The starting design is an antibody Fv that sits against a largely helical face of a NifU domain-containing protein from Bacillota.

Target: MTLSIREQIEKVLEKDVRPSLAEHQGDVVIVDYADHILRIRLTGQCSGCPSAQLTTEELISAKVREAIEDVHDVILVSGVSDTLIAQAKAILRERHTQR

Starting heavy (HC) and light (LC) variable domains: VH: EVQLVESGGGVVQPGRSLRLSCAASEFTFSKAFMHWVRQAPGKGLEWVALIGFRGKNKYYADSVKGRFTISRDNSKNTLYLQMNSLRAEDTAVYYCARSMVSFPSLFLHMDVWGQGTTVTVSS VL: EIVMTQSPAFMSATPGDKVNISCKASQDILHQVNWYQQKPGEAAIFIIQEASKLNPGISPRFSGSGYGTDFTLTINNIESEDAAYYFCLQIFMLPLTFGGGTKVEIK

Here is the predicted structure of the unmutated complex.
């Protein structure tokens, strides 16, 4: 019991998920883990195939929740959301410098 | 050996409702994404709806959004399609189909289809 | 949504012919096309996955090719039992969309 929950999740992803994603030139990153909810993002070719993102999210959820009781839900954070966050941060930064 | 059997089709008037069922056997139903596909008389195939493993993620064609609801009961190995506010253009044979999704097979191949159930919407 | 334009809509073939059916996507869908065979009054049969992978149990007379937007189903040495409707399906993004279909008749 020396591994944190974050480390346990990473071990599951490395063992049961990443080998299959690599076959499609893809990968997965942990965005965060809080309040029993794991947020992930798909990268590489997996992020370029919208239908595969849907199935991959549900497969990762099944693998992680089966292995780690503390994880209650897994949510895919889309690349569009990341882009909108970056754009919003840039707008806010620009407004503050114009004061 | 894998079987999907649709039921619940019939003749109904426009504006009425109908509920289709699809009974699954000889595979692990809870590990399949499930689809409804329809084919109007003398026409091509149209994808209608998709539901994920747990029944939380649901997706619809624009032609049926707001009128149709896909659902599943994994304890009964059964897929459903609730069709409300039916229109003449909903007249079709309705098929259920499965996609077995597991690593490394990530894609929505509809590899097994049922024989279909006929819905006729007519005055 | 992604439009799949299938051609021809109809063809007649003689036993032993080589038949090509075209499917064109309205945008790049990588290799994410499946092909189906449907005989009258029956459910569709899955014949080609991911543009070119022959499904187990399907005759090796069937083959598929293409990447990006242009895809082809080929039937070599066509036989009378191959008379059917053939459909492409893109599985790249929702909504999933089928081609308009090709009716193949055998003389």
């Amino acid at each position: 019991m020396t591994l944190s929950i974050r480390e346990q999740i990473e071990k599951v992803l490395e063992k049961d998920v990443r080998p299959s994603l690599a076959e499609h030139q893809g990968d997965v990153v942990i965005v965060d883990y809080a309040d029993h909810i794991l947020r992930i993002r798909l990268t590489g070719q997996c992020s370029g195939c919208p239908s595969a993102q849907l199935t991959t999210e549900e497969l990762i959820s099944a693998k992680v929740r089966e292995a780690i009781e503390d994880v209650h839900d897994v949510i895919l954070v889309s690349g569009v959301s990341d882009t909108l966050i970056a754009q919003a941060k840039a707008i806010l930064r620009e407004r503050h410098t114009q004061r | 050996e894998v079987q999907l059997v649709e039921s619940g089709g019939g003749v109904v008037q426009p504006g009425r409702s109908l509920r289709l069922s699809c009974a699954a056997s000889e595979f692990t139903f809870s590990k399949a994404f499930m689809h409804w596909v329809r084919q109007a008389p003398g026409k091509g195939l149209e994808w209608v709806a998709l539901i994920g493993f747990r029944g939380k993620n649901k997706y619809y064609a624009d032609s049926v959004k707001g009128r149709f609801t896909i659902s599943r009961d994994n304890s009964k190995n059964t897929l459903y399609l609730q069709m409300n506010s039916l229109r003449a253009e909903d007249t079709a044979v309705y098929y259920c189909a499965r996609s077995m999704v597991s690593f490394p097979s990530l894609f929505l191949h509809m590899d097994v289809w049922g024989q279909g159930t006929t819905v006729t919407v007519s005055s | 949504e992604i439009v799949m334009t299938q051609s021809p809509a109809f063809m007649s073939a003689t036993p032993g012919d080589k038949v090509n059916i075209s499917c064109k996507a309205s945008q790049d869908i990588l290799h994410q096309v499946n092909w189906y065979q449907q005989k009258p009054g029956e459910a569709a049969i899955f014949i080609i996955q991911e543009a070119s992978k022959l499904n187990p149990g399907i005759s090796p007379r069937f083959s598929g090719s293409g990447y990006g937007t242009d895809f082809t189903l080929t039937i070599n040495n066509i036989e009378s039992e191959d008379a059917a409707y053939y459909f492409c399906l893109q599985i790249f993004m929702l909504p999933l969309t089928f081609g308009g279909g090709t009716k193949v008749e055998i003389k």

Numbering runs sequentially along each chain, not by an antibody scheme. HC CDR3 lies across target Val17 to His24 and Ala52 to Lys63, while HC CDR1 and CDR2 gather around target Glu58. LC CDR3 meets target Gly48 to Leu54. All structures and binding changes here are computed, not measured. Each mutant is compared with the parent sequence, meaning the best design so far.

The first mutant combines HC Phe53 to Tyr, Phe103 to Leu and Leu106 to Ile, and ranks about level with the parent sequence. Leu103 touches the same target residues as Phe did (Val17, Ser20, Leu59 and Lys63), and Ile106 keeps the backbone hydrogen bond to target Thr55. Tyr53 adds a hydrogen bond to the target Glu58 backbone and trades target Leu59 for Ala62, to no net benefit.

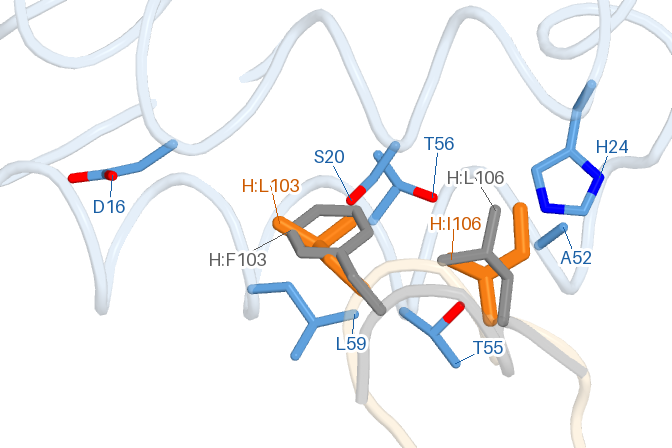
HC Phe103 to Leu and Leu106 to Ile near target Ser20, His24, Thr55 and Leu59, with old side chains gray, new ones orange and the target blue. These views use one predicted model apiece and draw its polar contacts as dashes; the text counts only contacts that most of the models share.

LC Leu30 to Thr leaves predicted binding essentially unchanged. This CDR1 leucine only grazes target Gln45 and threonine makes no lasting contact, so there seems little to lose.

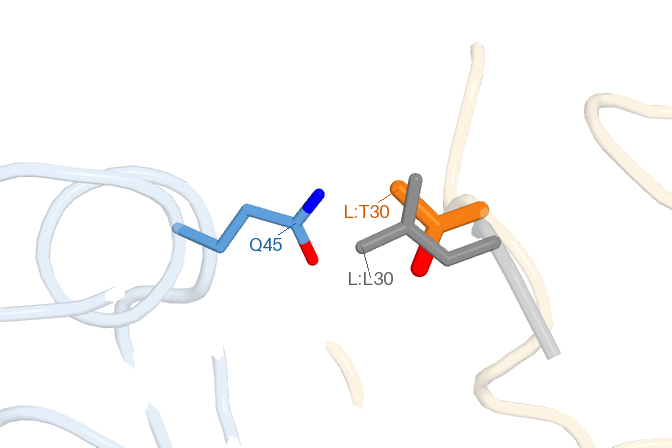
LC Leu30 to Thr beside target Gln45.

HC Phe33 to Tyr and Ser102 to Trp, together with LC Phe92 to Thr and Leu94 to Val, rank worse. Tyr33 gains hydrogen bonds and Trp102 reaches target Leu59 and Lys63. However, Thr92 gives up the ring's packing on target Gly48, Cys49 and Pro50, and HC Asn57 loses its hydrogen bond to target Glu58. Either loss could outweigh the gains.

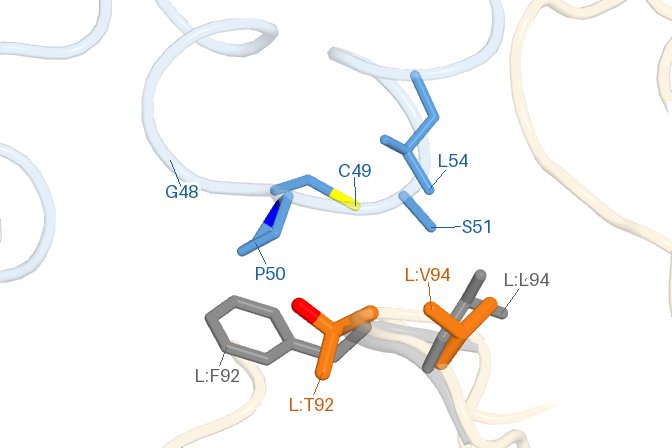
LC Phe92 to Thr and Leu94 to Val along target Gly48 to Ser51 and Leu54.

Combining HC Arg54 to Glu, HC Leu108 to Asp and LC Leu30 to Val is predicted to impair binding severely. The complex cannot be placed with confidence, so only the old contacts offer clues. Arg54 forms a salt bridge with target Asp73, which glutamate would repel, and Leu108 rests on target Thr55, where a charge may be costly to bury.

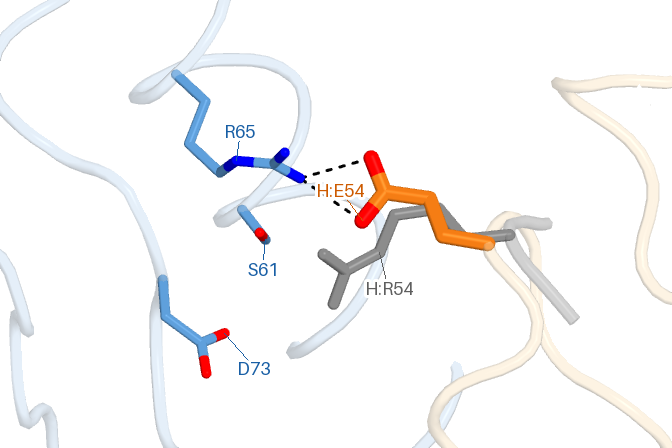
HC Arg54 to Glu with target Ser61, Arg65 and Asp73.

With HC Phe33 to Trp, HC Val101 to Phe and LC Ile91 to Val, the design ranks worse. Trp33 adds contact with target Leu54 and a hydrogen bond to Glu58, and Val91 keeps its backbone bond to target Ser51. Phe101 stays on target Thr55 but leaves Leu59. Two larger side chains may crowd Thr55, though the contacts do not settle the cause.

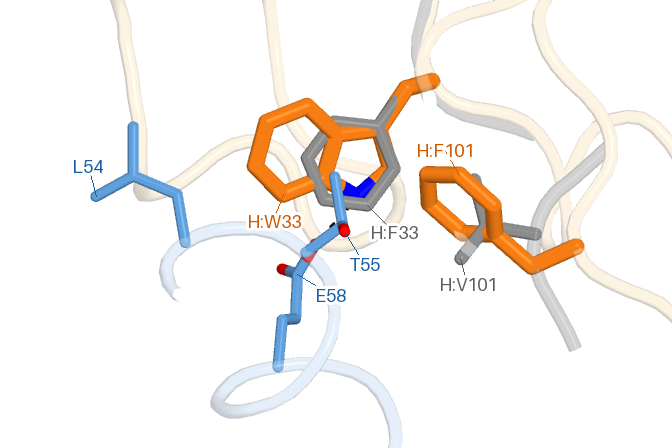
HC Phe33 to Trp and Val101 to Phe around target Leu54, Thr55 and Glu58.

HC Asn57 to Phe, on its own, is predicted to impair binding. The ring lies against target Leu54 but cannot replace the amide's hydrogen bond to Glu58. HC Phe53 also loses its backbone bond to that glutamate, and HC Tyr59 comes off Leu54. This spot appears to need a polar partner.

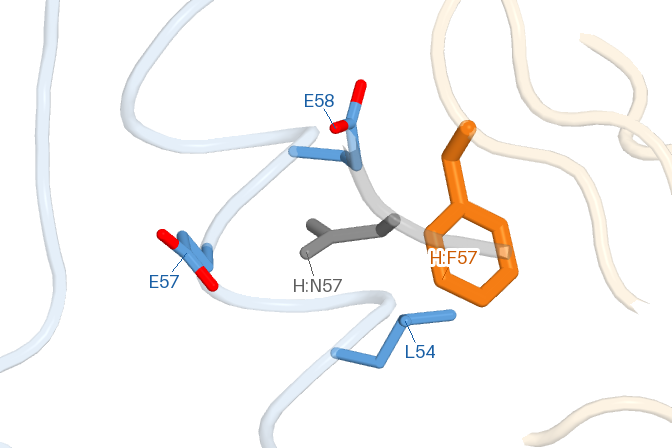
HC Asn57 to Phe near target Leu54, Glu57 and Glu58.

HC Val101 to Pro ranks better and becomes the parent sequence. Proline keeps the contact with target Thr55 and drops Leu59, while HC Phe103 gains target Ile60 and HC Pro104 gains target Glu23. Since proline restricts the backbone, it may hold CDR3 in a shape that seats these neighbors better.

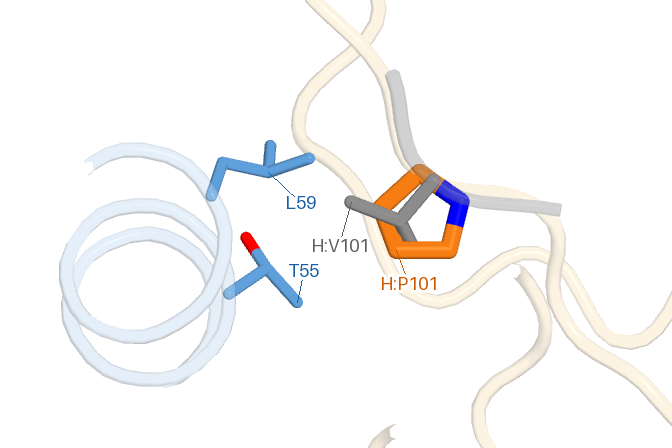
HC Val101 to Pro beside target Thr55 and Leu59.

A mutant with HC Ser102 to Thr, HC Leu106 to Pro and LC Gln32 to Leu is predicted to improve binding, and all three mutations carry forward. Pro106 shifts from target His24 to Ala52 and retains the backbone bond to Thr55. Leu32 offers target Cys49 a more hydrophobic neighbor, while Thr102, like serine, only brushes target Leu59. HC Pro104 and Phe107 lose their packing on target Glu23 and His24, respectively. A stiffer loop or the leucine could explain the gain, but neither is tested alone.

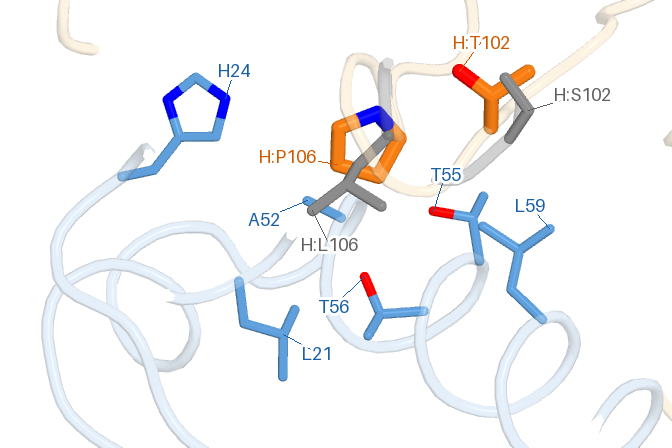
HC Leu106 to Pro and Ser102 to Thr near target His24, Ala52, Thr55 and Leu59.

Changing HC Leu108 to Ser ranks far worse. Leucine covers target Thr55, whereas the small, polar serine makes no stable contact and probably leaves a gap. That suggests the earlier aspartate here contributed to its mutant's steep drop.

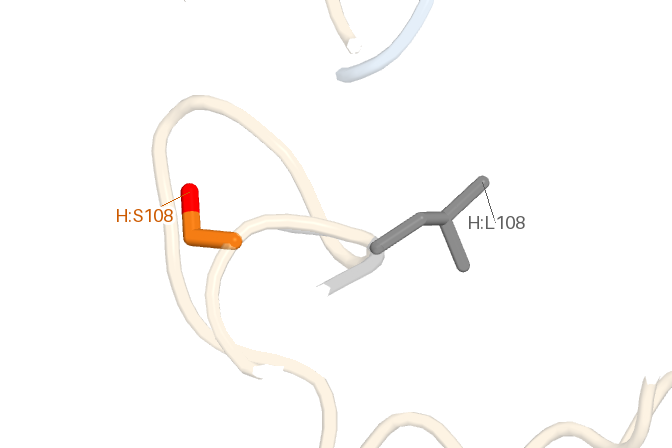
HC Leu108 to Ser, with no target residue close enough to draw.

HC Phe103 to Met makes no appreciable difference to the ranking. Methionine keeps target Val17, Ser20, Leu59 and Ile60, exchanges Lys63 for Leu21 and adds a backbone bond to His24. Elsewhere, HC Arg54 loses its salt bridge to target Asp73. Like the earlier leucine, this suggests the patch needs hydrophobic bulk more than a ring. Phe stays.

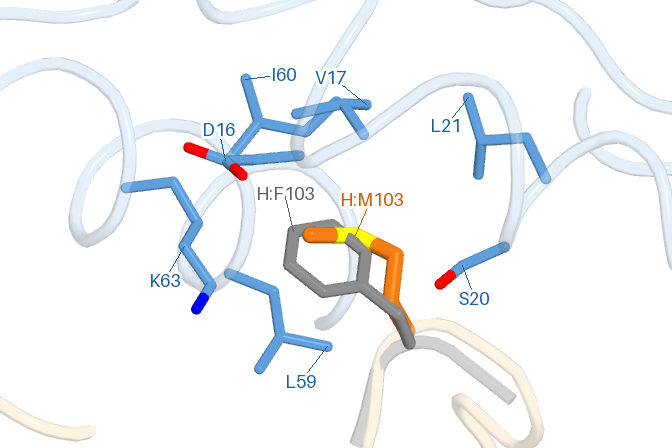
HC Phe103 to Met among target Val17, Ser20, Leu21, Leu59, Ile60 and Lys63.

For HC Phe33 to Ser, the prediction is impaired binding. The CDR1 ring lies over target Thr55 and Glu58, and serine is apparently too short to reach either.

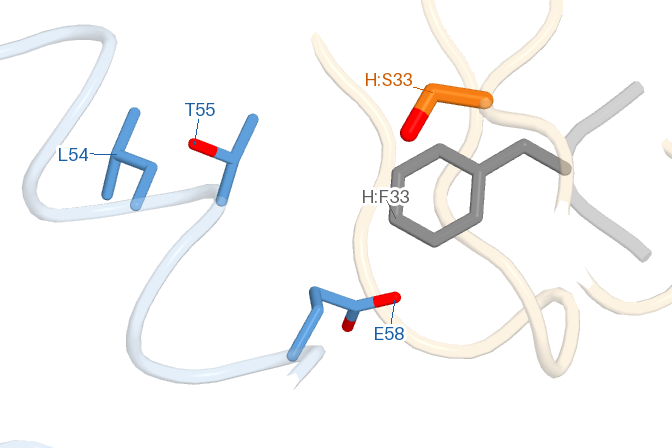
HC Phe33 to Ser facing target Leu54, Thr55 and Glu58.

HC Pro104 to Asp and Phe107 to Tyr, with LC Asn55 to Val and Leu94 to Pro, rank better and form the new parent sequence. Asp104 keeps the backbone bond to target His24, despite a like charge nearby at Glu23. Tyr107 stays on target Ala52, Pro94 moves from target Leu54 to Ser51, and Val55 remains off the interface. The benefit may be indirect: HC Lys56 now forms a salt bridge with target Glu57 and a hydrogen bond to the Val74 backbone, and HC Phe33 reaches target Leu54. No single mutation can take the credit.

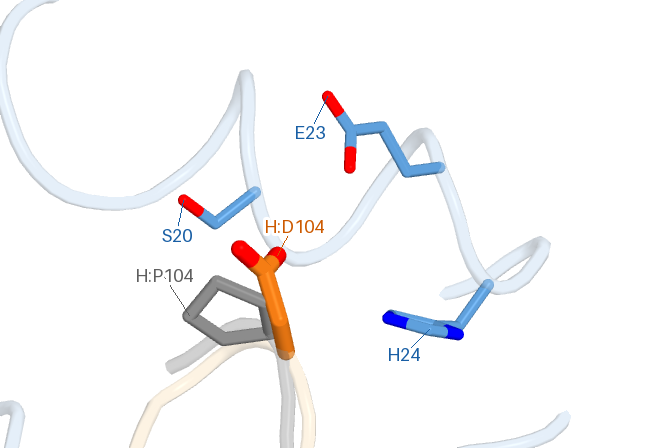
HC Pro104 to Asp near target Ser20, Glu23 and His24.

The ranking holds steady with HC Phe53 to Met, Asn57 to His and Asp104 to Ser, plus LC Ile29 to Val. Unlike phenylalanine at that position, His57 can hydrogen bond, and it preserves the links to target Glu57 and Glu58. Ser104 keeps the backbone bond to target His24, so the aspartate looks dispensable. Met53 loses target Leu59, and position 29 makes no contact either way. None is retained.

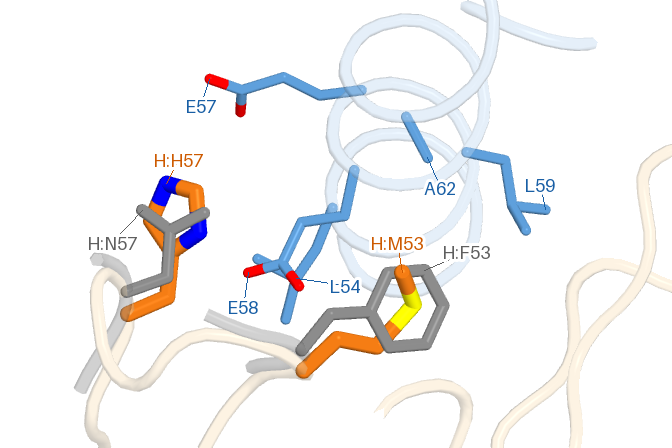
HC Asn57 to His and Phe53 to Met near target Leu54, Glu57, Glu58 and Leu59.

HC Tyr59 to Leu ranks neither better nor worse. Leucine only skims target Leu54, which the tyrosine rests against, so that CDR2 contact probably contributes little.

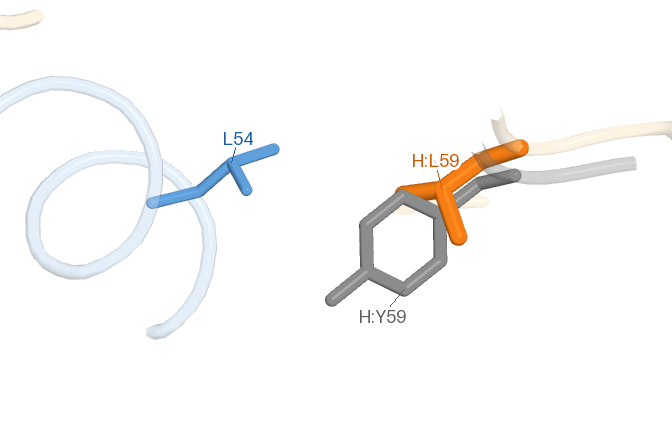
HC Tyr59 to Leu beside target Leu54.

Predicted binding is impaired by HC Phe53 to Tyr and Tyr107 to Glu combined with LC Leu30 to Asp and Phe92 to Val. Tyr53 keeps the old contacts, and Asp30 loses only a glancing one. Glu107 leaves target Ala52, while Val92 keeps its backbone bonds to target Ser51 but uncovers Cys49 and Pro50. Losing those two rings from nonpolar surface is the likeliest cause.

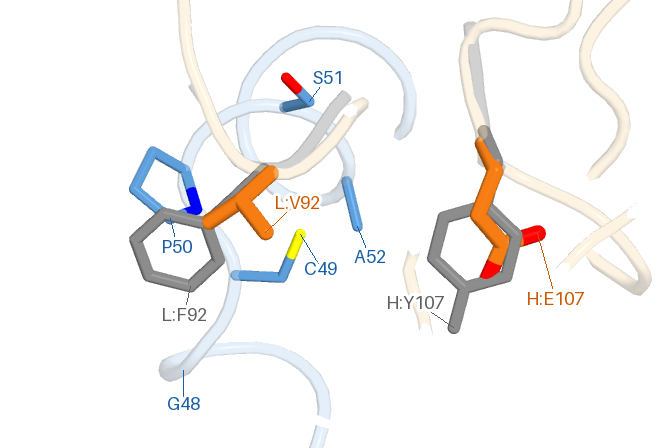
LC Phe92 to Val and HC Tyr107 to Glu along target Gly48 to Ala52.

The best design overall ranks far better than the start and has a confidently predicted interface. It carries HC Val101 to Pro, Ser102 to Thr, Pro104 to Asp, Leu106 to Pro and Phe107 to Tyr, with LC Gln32 to Leu, Asn55 to Val and Leu94 to Pro.

Its sequence: VH: EVQLVESGGGVVQPGRSLRLSCAASEFTFSKAFMHWVRQAPGKGLEWVALIGFRGKNKYYADSVKGRFTISRDNSKNTLYLQMNSLRAEDTAVYYCARSMPTFDSPYLHMDVWGQGTTVTVSS VL: EIVMTQSPAFMSATPGDKVNISCKASQDILHLVNWYQQKPGEAAIFIIQEASKLVPGISPRFSGSGYGTDFTLTINNIESEDAAYYFCLQIFMPPLTFGGGTKVEIK

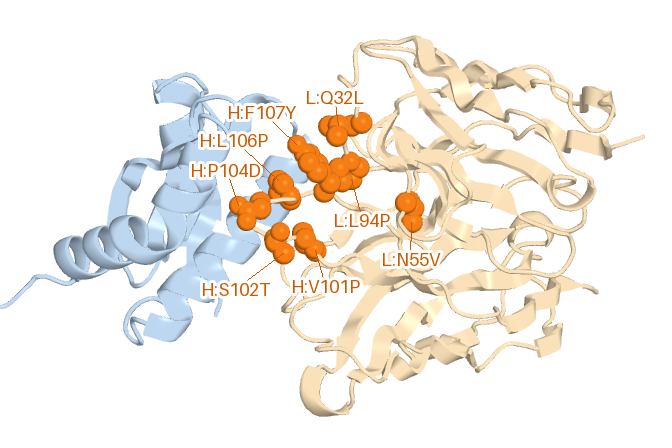
The whole final complex, with the target pale blue, the binder pale orange and changed side chains as orange spheres.

The predictions favor hydrophobic cover over target Thr55, above all from HC Leu108 and Phe33, with a compact proline at HC 101. They favor a sizable nonpolar side chain at HC 103 for the patch around target Val17, Leu59 and Ile60, and a hydrogen-bonding one, Asn or His, at HC 57 for target Glu58. On evidence from combined mutations only, they also favor proline at HC 106, aromatics at HC 107 and LC 92 against target Ala52, Cys49 and Pro50, and basic residues at HC 54 and 56 facing target Asp73 and Glu57. The backbone bonds to target His24, Ser51 and Thr55 persist through varied side chains, while LC 30 and HC 59 look forgiving. The predictions argue against serine at HC 33 or 108 and phenylalanine at HC 57 and, less firmly, against acids at HC 54, 107 or 108 and extra bulk around target Thr55.